# Substitutions in a nanobody against dihydroorotate dehydrogenase

The target is dihydroorotate dehydrogenase from Gammaproteobacteria.

Target sequence: MYHLIYCTCPDQETAERIARQLISDKLAACVNILPGVSSIYEWQGQIEIAQEHLLLIKSQESLYATIETAIKALHPYQLPEIIAVAIERGSAEYLKWIDSCLSTD

Starting nanobody, numbered sequentially along the chain: QVQLVESGGGLVQAGGSLRLSCAASGFISNIKNMAWFRRAPGKEREFVAAINWDGSVTFYTDSVKGRFTISRDHAKNTVSLQMNSLRPEDTAVYYCAAWGVSERPRDVKYYWGQGTRVTVSA

A model of the two together, with the target as the first chain:
Amino acid sequence: MYHLIYCTCPDQETAERIARQLISDKLAACVNILPGVSSIYEWQGQIEIAQEHLLLIKSQESLYATIETAIKALHPYQLPEIIAVAIERGSAEYLKWIDSCLSTD
Amino acid sequence: QVQLVESGGGLVQAGGSLRLSCAASGFISNIKNMAWFRRAPGKEREFVAAINWDGSVTFYTDSVKGRFTISRDHAKNTVSLQMNSLRPEDTAVYYCAAWGVSERPRDVKYYWGQGTRVTVSA
């Protein structure tokens, strides 16, 4: 089962550091970094807005727990946003490429 | 509120070893994770290694895997970087960093040391 994992970061340096580590450790095949994300949420009765960077992490279900551990260790937030969705369909060649990136052999 | 002080830098010949230490003081219960970064002459600061609060999880940049080991000492509130098989390319100022806990969502508290210089001669 292939996963697309979402994680938001406070700045580009954090996003790149996490992305590079995930690729280097063969935990992700590719990580997109999207700047310009406005995150709107409530805190202590007030609506707040933060400017963030979004990571889109291409990987697989079996690596999720390891990826979450890695992000938590490298992420400055107390409660980083880490959520996954299953990739229902993808091009066969691209999905095979993901497999090749995640092989430990 | 948290102060980080690095030590252990110096001049060493290629193939040698150094042990860097980073002492944390102040409100250390507010530290989430600690890391080492380095800045080589003319280059941007780069990540070297990180360790989580309880020491159970460590990460390393590729160029130092197998040569560097990050560890922590609960009794002394210190994080260490054992650097073996040093190369001239490891020459840099090494900075200790920590991420602090913040109750406000999406707020970050970064703490940085002043840096310790490591020079590896050919």

All structures and binding outcomes here are computed predictions, and none has been tested by experiment.

## N33F/V101D/R106Q/D107E

The predicted verdict on this variant is strongly detrimental. In the starting binder, R106 in CDR3 lies against target Y41 and Y77 and forms salt bridges with target E52 and E81. Glutamine gives up that positive charge, while V101D adds a negative one to the same loop. Either could matter, but the variant has no reliable modelled pose to inspect, and the starting design remains the current lead.

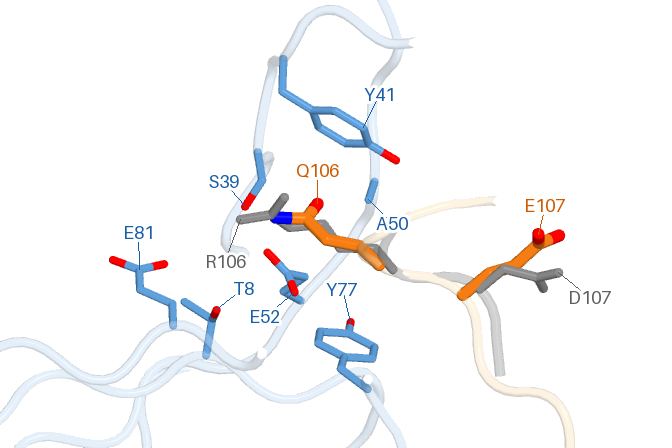
Binder R106Q/D107E near target Y41, E52, Y77 and E81, with old side chains gray, new ones orange and target residues blue. Throughout, dashed lines are the polar contacts of just the one model drawn; the description keeps to bonds found in a majority of the models.

## N33W/F59M/W99D/R106M

With these substitutions, predicted binding falls far below the current lead, and no clear pose emerges. Methionine is long like arginine but cannot pair with the target's glutamates. W99D also removes a large ring that rested on target R17 and P76, so the loss may have several causes.

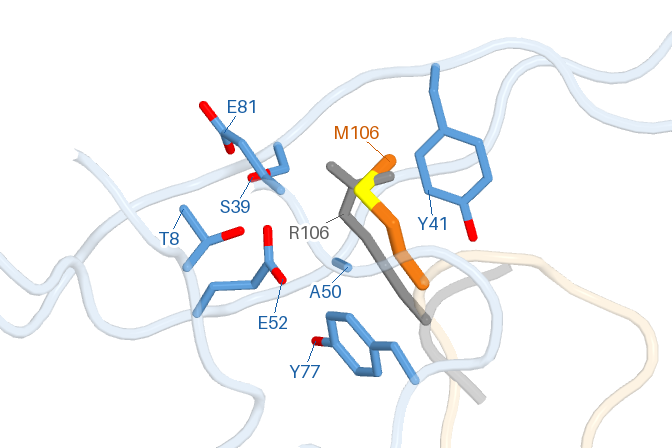
Binder R106M beside target Y41, E52, Y77 and E81.

## N33V/W99L/P105W/V108K

What this variant does to predicted binding is reduce it sharply, even with binder R106 intact. In the current lead, P105 fits against target Y41 and W43, and V108 against target P10, P76 and Y77. Extra bulk or charge may suit these ring-lined surfaces poorly, although the variant's placement is too uncertain to tell.

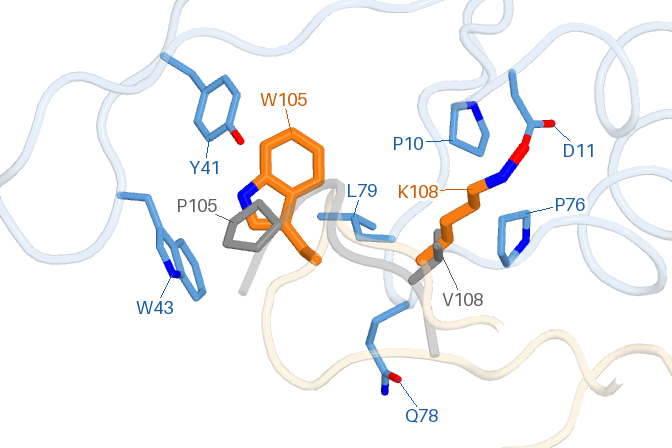
Binder P105W/V108K with target P10, Y41, W43 and P76.

## F59H/V108W

This pair is computed to be detrimental. In the binder's CDR2, H59 gains hydrogen bonds to target Q21 and D25 but loses the phenylalanine's packing against target A73. Binder W108 keeps the valine's partners and reaches target D11, while binder W99 loses target R17. The new contacts apparently fail to make up for the disturbed packing.

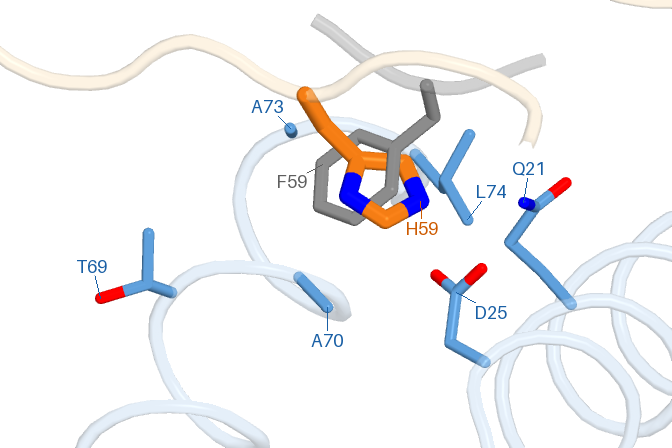
Binder F59H among target Q21, D25, A70, A73 and L74.

## S102W/V108P

S102W/V108P leaves predicted binding about level with the current lead, and is not carried forward. Proline covers the same target residues as valine, P10, P76 and Y77, and tryptophan only grazes target Q78, as serine did. Elsewhere, gains by binder W99 around target L74 and H75 may offset its lost packing on target R17 and the loss of some CDR1 hydrogen bonds.

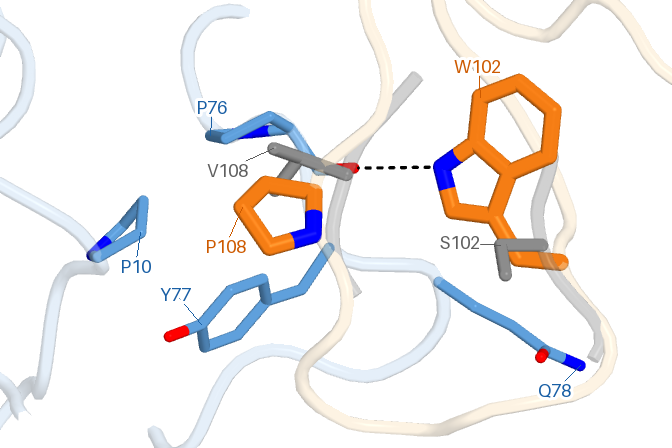
Binder S102W/V108P near target P10, P76, Y77 and Q78.

## F59H/P105I/R106H/V108L

The modelled effect here is a large drop in binding, with no dependable pose. Histidine is shorter than arginine and mostly neutral, so at binder position 106 it is unlikely to sustain the salt bridges to target E52 and E81. The neighbouring proline that sat against target Y41 and W43 is gone too.

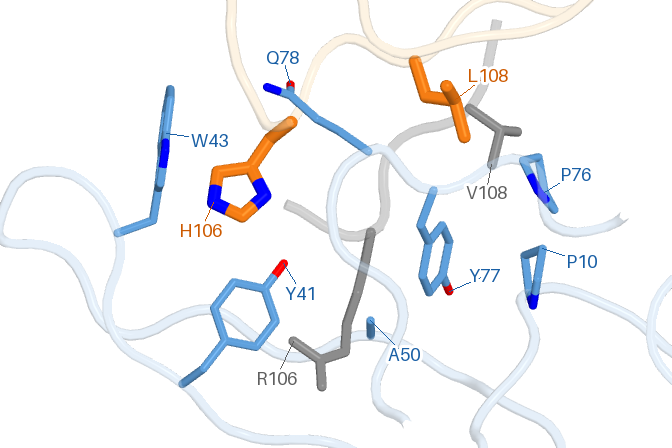
Binder R106H/V108L laid onto the earlier design's pose, with target P10, Y41, P76 and Y77.

## R106S/Y110K

The prediction for R106S/Y110K is strongly detrimental. Serine has neither the reach nor the charge of arginine, and lysine replaces a binder tyrosine that hydrogen-bonds to target T14 and leans on target P76. The complex cannot be modelled with confidence, and the two effects cannot be separated.

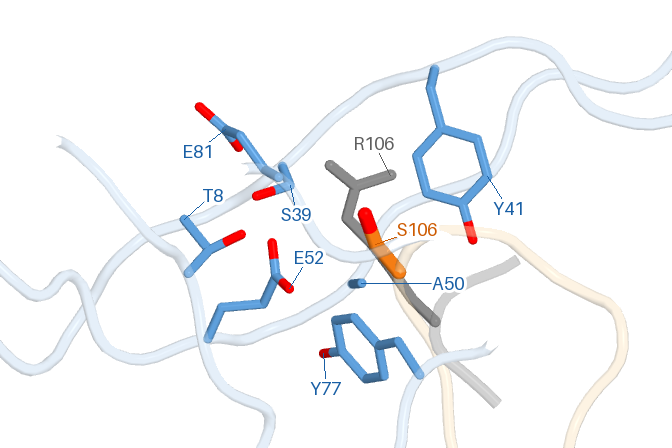
Binder R106S beside target Y41, E52, Y77 and E81.

## N33D/W99F/R106V/Y110M

With this set on the binder, expected binding is far down and the pose is unresolved. Valine cannot form the arginine's salt bridges. Binder N33 also hydrogen-bonds to the backbone of target K72 and A73, a role that aspartate, with no side-chain donor, may be unable to fill.

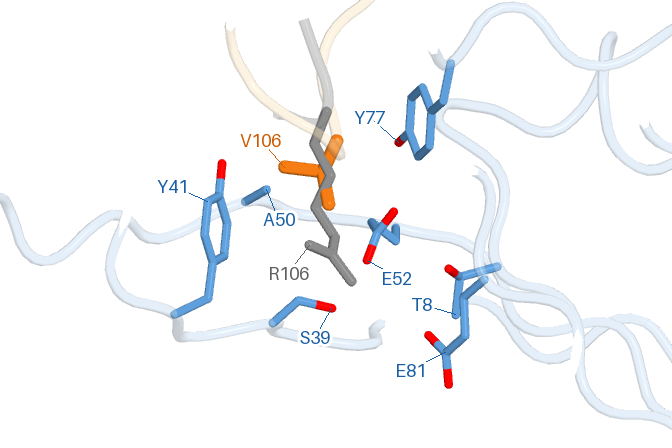
Binder R106V with target S39, Y41, E52 and E81.

## A50V/W99Y/G100E/R106G

These substitutions greatly reduce predicted binding and leave no convincing pose. Glycine removes the binder's R106 side chain altogether. Binder A50 and G100 only brush target L74 and P76, respectively, and enlarging them might add crowding.

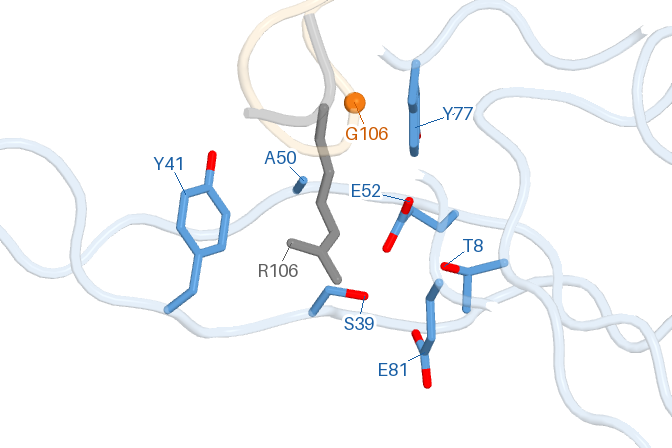
Binder R106G near target Y41, E52, Y77 and E81.

## N33D/R104I/P105A/R106K

The computed verdict is strongly detrimental, again without a trustworthy pose. Lysine keeps the charge at binder position 106 but lacks arginine's flat, hydrogen-bonding guanidinium group. That alone need not explain the result, since R104I, among the other changes, removes a salt bridge to target E48.

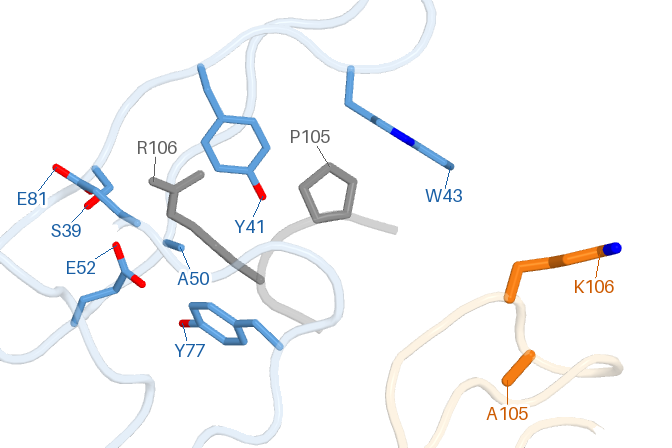
Binder P105A/R106K laid onto the earlier design's pose, with target Y41, W43, E52 and E81.

## N52L/S102K

N52L/S102K moves predicted binding up, and the variant becomes the current lead. Binder N52 had no consistent partner, whereas leucine lightly touches target K72. Binder K102 makes no lasting contact. Nearby packing shifts, with binder K32 gaining target Y77 and binder A50 gaining target A73, while binder V57 loses target T69. Any benefit may be indirect, as the substituted residues' own contacts explain little.

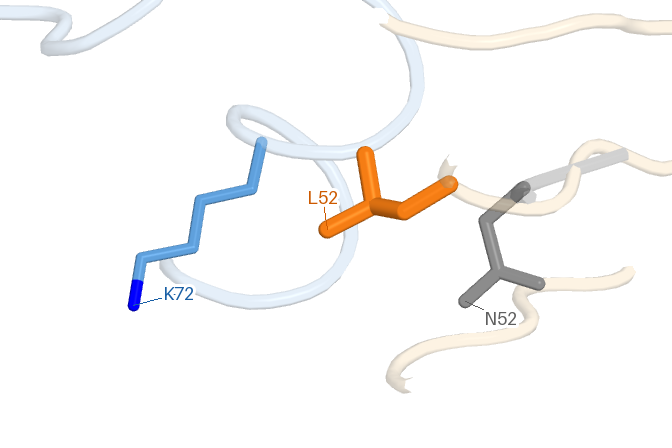
Binder N52L beside target K72.

## K32M/Y110F

What K32M/Y110F does to modelled binding is reduce it. Binder K32 in CDR1 hydrogen-bonds to the backbone of target K72, H75 and Y77, whereas methionine merely rests against target Q78. Binder F110 still meets target P76 but loses the tyrosine's hydrogen bonds to target D11 and T14. Both substitutions strip out polar contacts, which probably accounts for the decline.

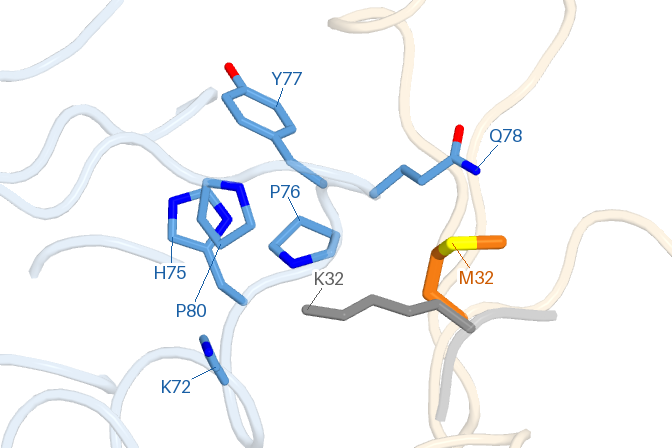
Binder K32M with target K72, H75, Y77 and Q78.

## N33S/V57A

This variant is predicted to be beneficial, and both substitutions join the current lead. Serine preserves the asparagine's hydrogen bond to the backbone of target A73, and alanine, like valine, only skims target T69. Among several gains and losses nearby, binder L52 now meets target A73 and binder F59 regains target Q21. Smaller side chains may let their neighbours settle more comfortably.

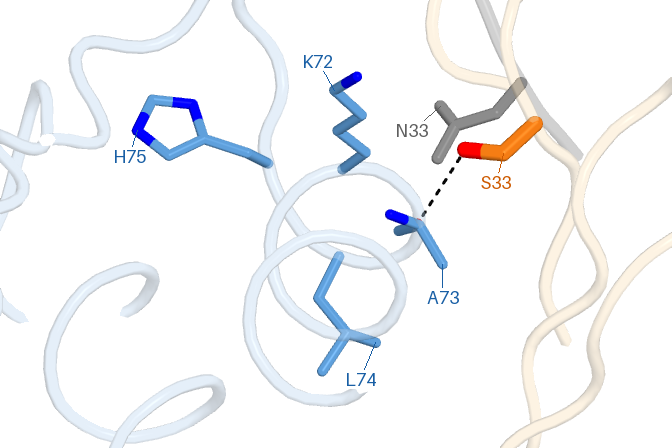
Binder N33S next to target K72, A73, L74 and H75.

## K102G/E103V

With K102G/E103V, predicted binding is down against the current lead. Valine loses most of the glutamate's packing on target W43. Further along CDR3, binder P105 loses its backbone hydrogen bond to target Y41, and binder R106 its salt bridge to target E81. A flexible glycine beside a branched valine may alter how the loop presents those residues.

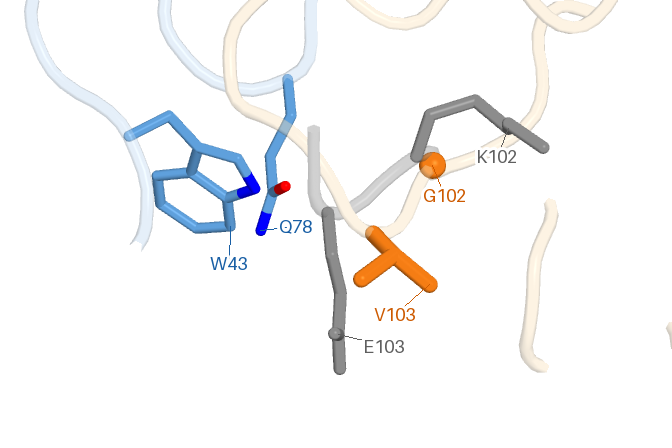
Binder K102G/E103V near target W43 and Q78.

## D107E/V108A

This pair does essentially nothing to predicted binding, so the current lead stands. Binder position 107 stays at the fringe of the interface. Alanine keeps target P76 but gives up target P10 and Y77, perhaps balanced by new contacts from binder W99 to target H75 and binder R106 to target T8.

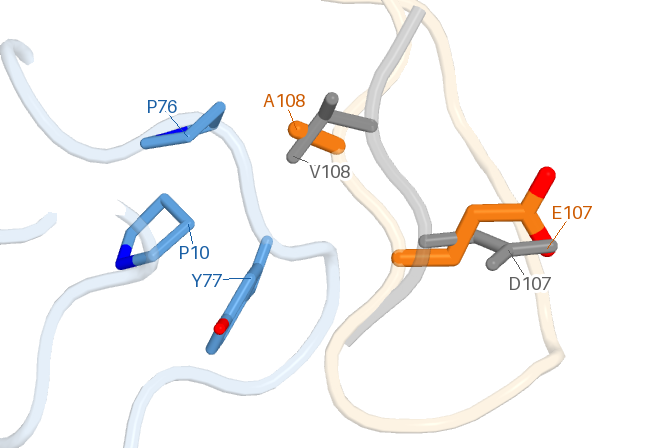
Binder D107E/V108A with target P10, P76 and Y77.

## V101L/K102W/E103L/R106S

The modelled verdict is strongly detrimental, and the binder cannot be placed reliably. Serine again removes the charge facing target E52 and E81, while E103L replaces a residue that lay against target W43. Losing binder R106 is the likeliest cause, though it is not isolated.

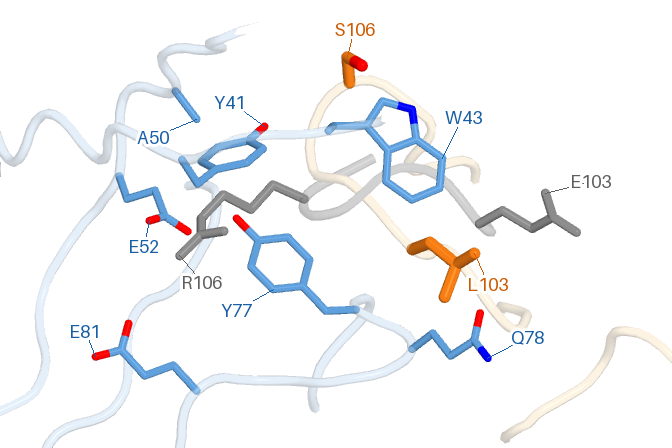
Binder E103L/R106S laid onto the earlier design's pose, with target Y41, W43, E52 and E81.

## T58A/V101L/D107E/V108A

These substitutions take predicted binding up, and all are kept. D107E/V108A alone was neutral, which points to T58A, V101L or their interplay with that pair. Yet binder A58 has no stable target contact, and L101 touches target Q78 less than valine did.

The gain may instead come from a subtle repositioning. Binder W99 and the backbone of G100 now hydrogen-bond to the target backbone at H75 and P76, respectively, and binder L52 packs against target K72.

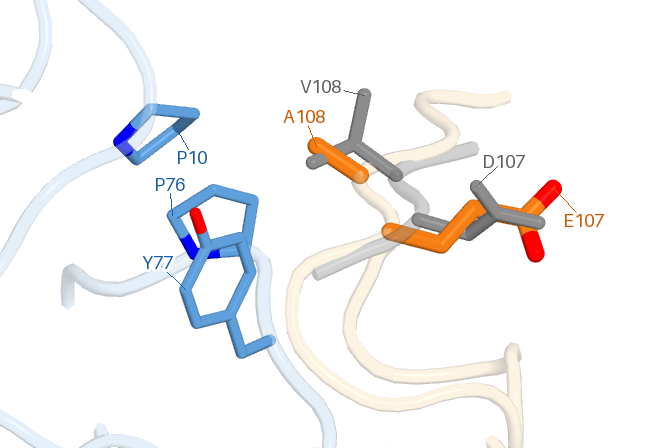
Binder D107E/V108A beside target P10, P76 and Y77.

## What this target wants from a binder

The best design overall carries N33S/N52L/V57A/T58A/V101L/S102K/D107E/V108A. It is predicted to bind far better than the starting nanobody, with a confidently modelled interface.

Final sequence: QVQLVESGGGLVQAGGSLRLSCAASGFISNIKSMAWFRRAPGKEREFVAAILWDGSAAFYTDSVKGRFTISRDHAKNTVSLQMNSLRPEDTAVYYCAAWGLKERPREAKYYWGQGTRVTVSA

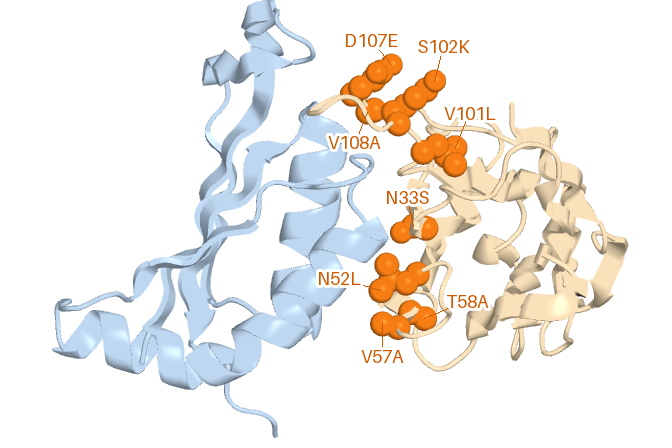
The final complex, with the target pale blue, the binder pale orange and side chains that differ from the start as orange spheres.

The predictions favor arginine at binder position 106, where it combines packing on target Y41 and Y77 with salt bridges to target E52 and E81. Every variant replacing it fares far worse, although each carries other substitutions too. Beside it, binder P105 and R104 cover target W43, and R104 pairs with target E48.

Along the target's K72 to Y77 stretch, the favored designs offer hydrogen bonds to the backbone, through binder K32, S33, W99 and G100. Hydrophobic binder residues F47, L52 and F59 pack against the target's helices, while binder Y110 supplies a ring for target P76 and a hydroxyl for target T14. Binder position 108 accepts compact nonpolar residues such as valine, proline and alanine.

The predictions argue against stripping those polar groups or replacing several central CDR3 contacts at once. The gains come from combinations of mostly peripheral substitutions that leave the main contacts in place.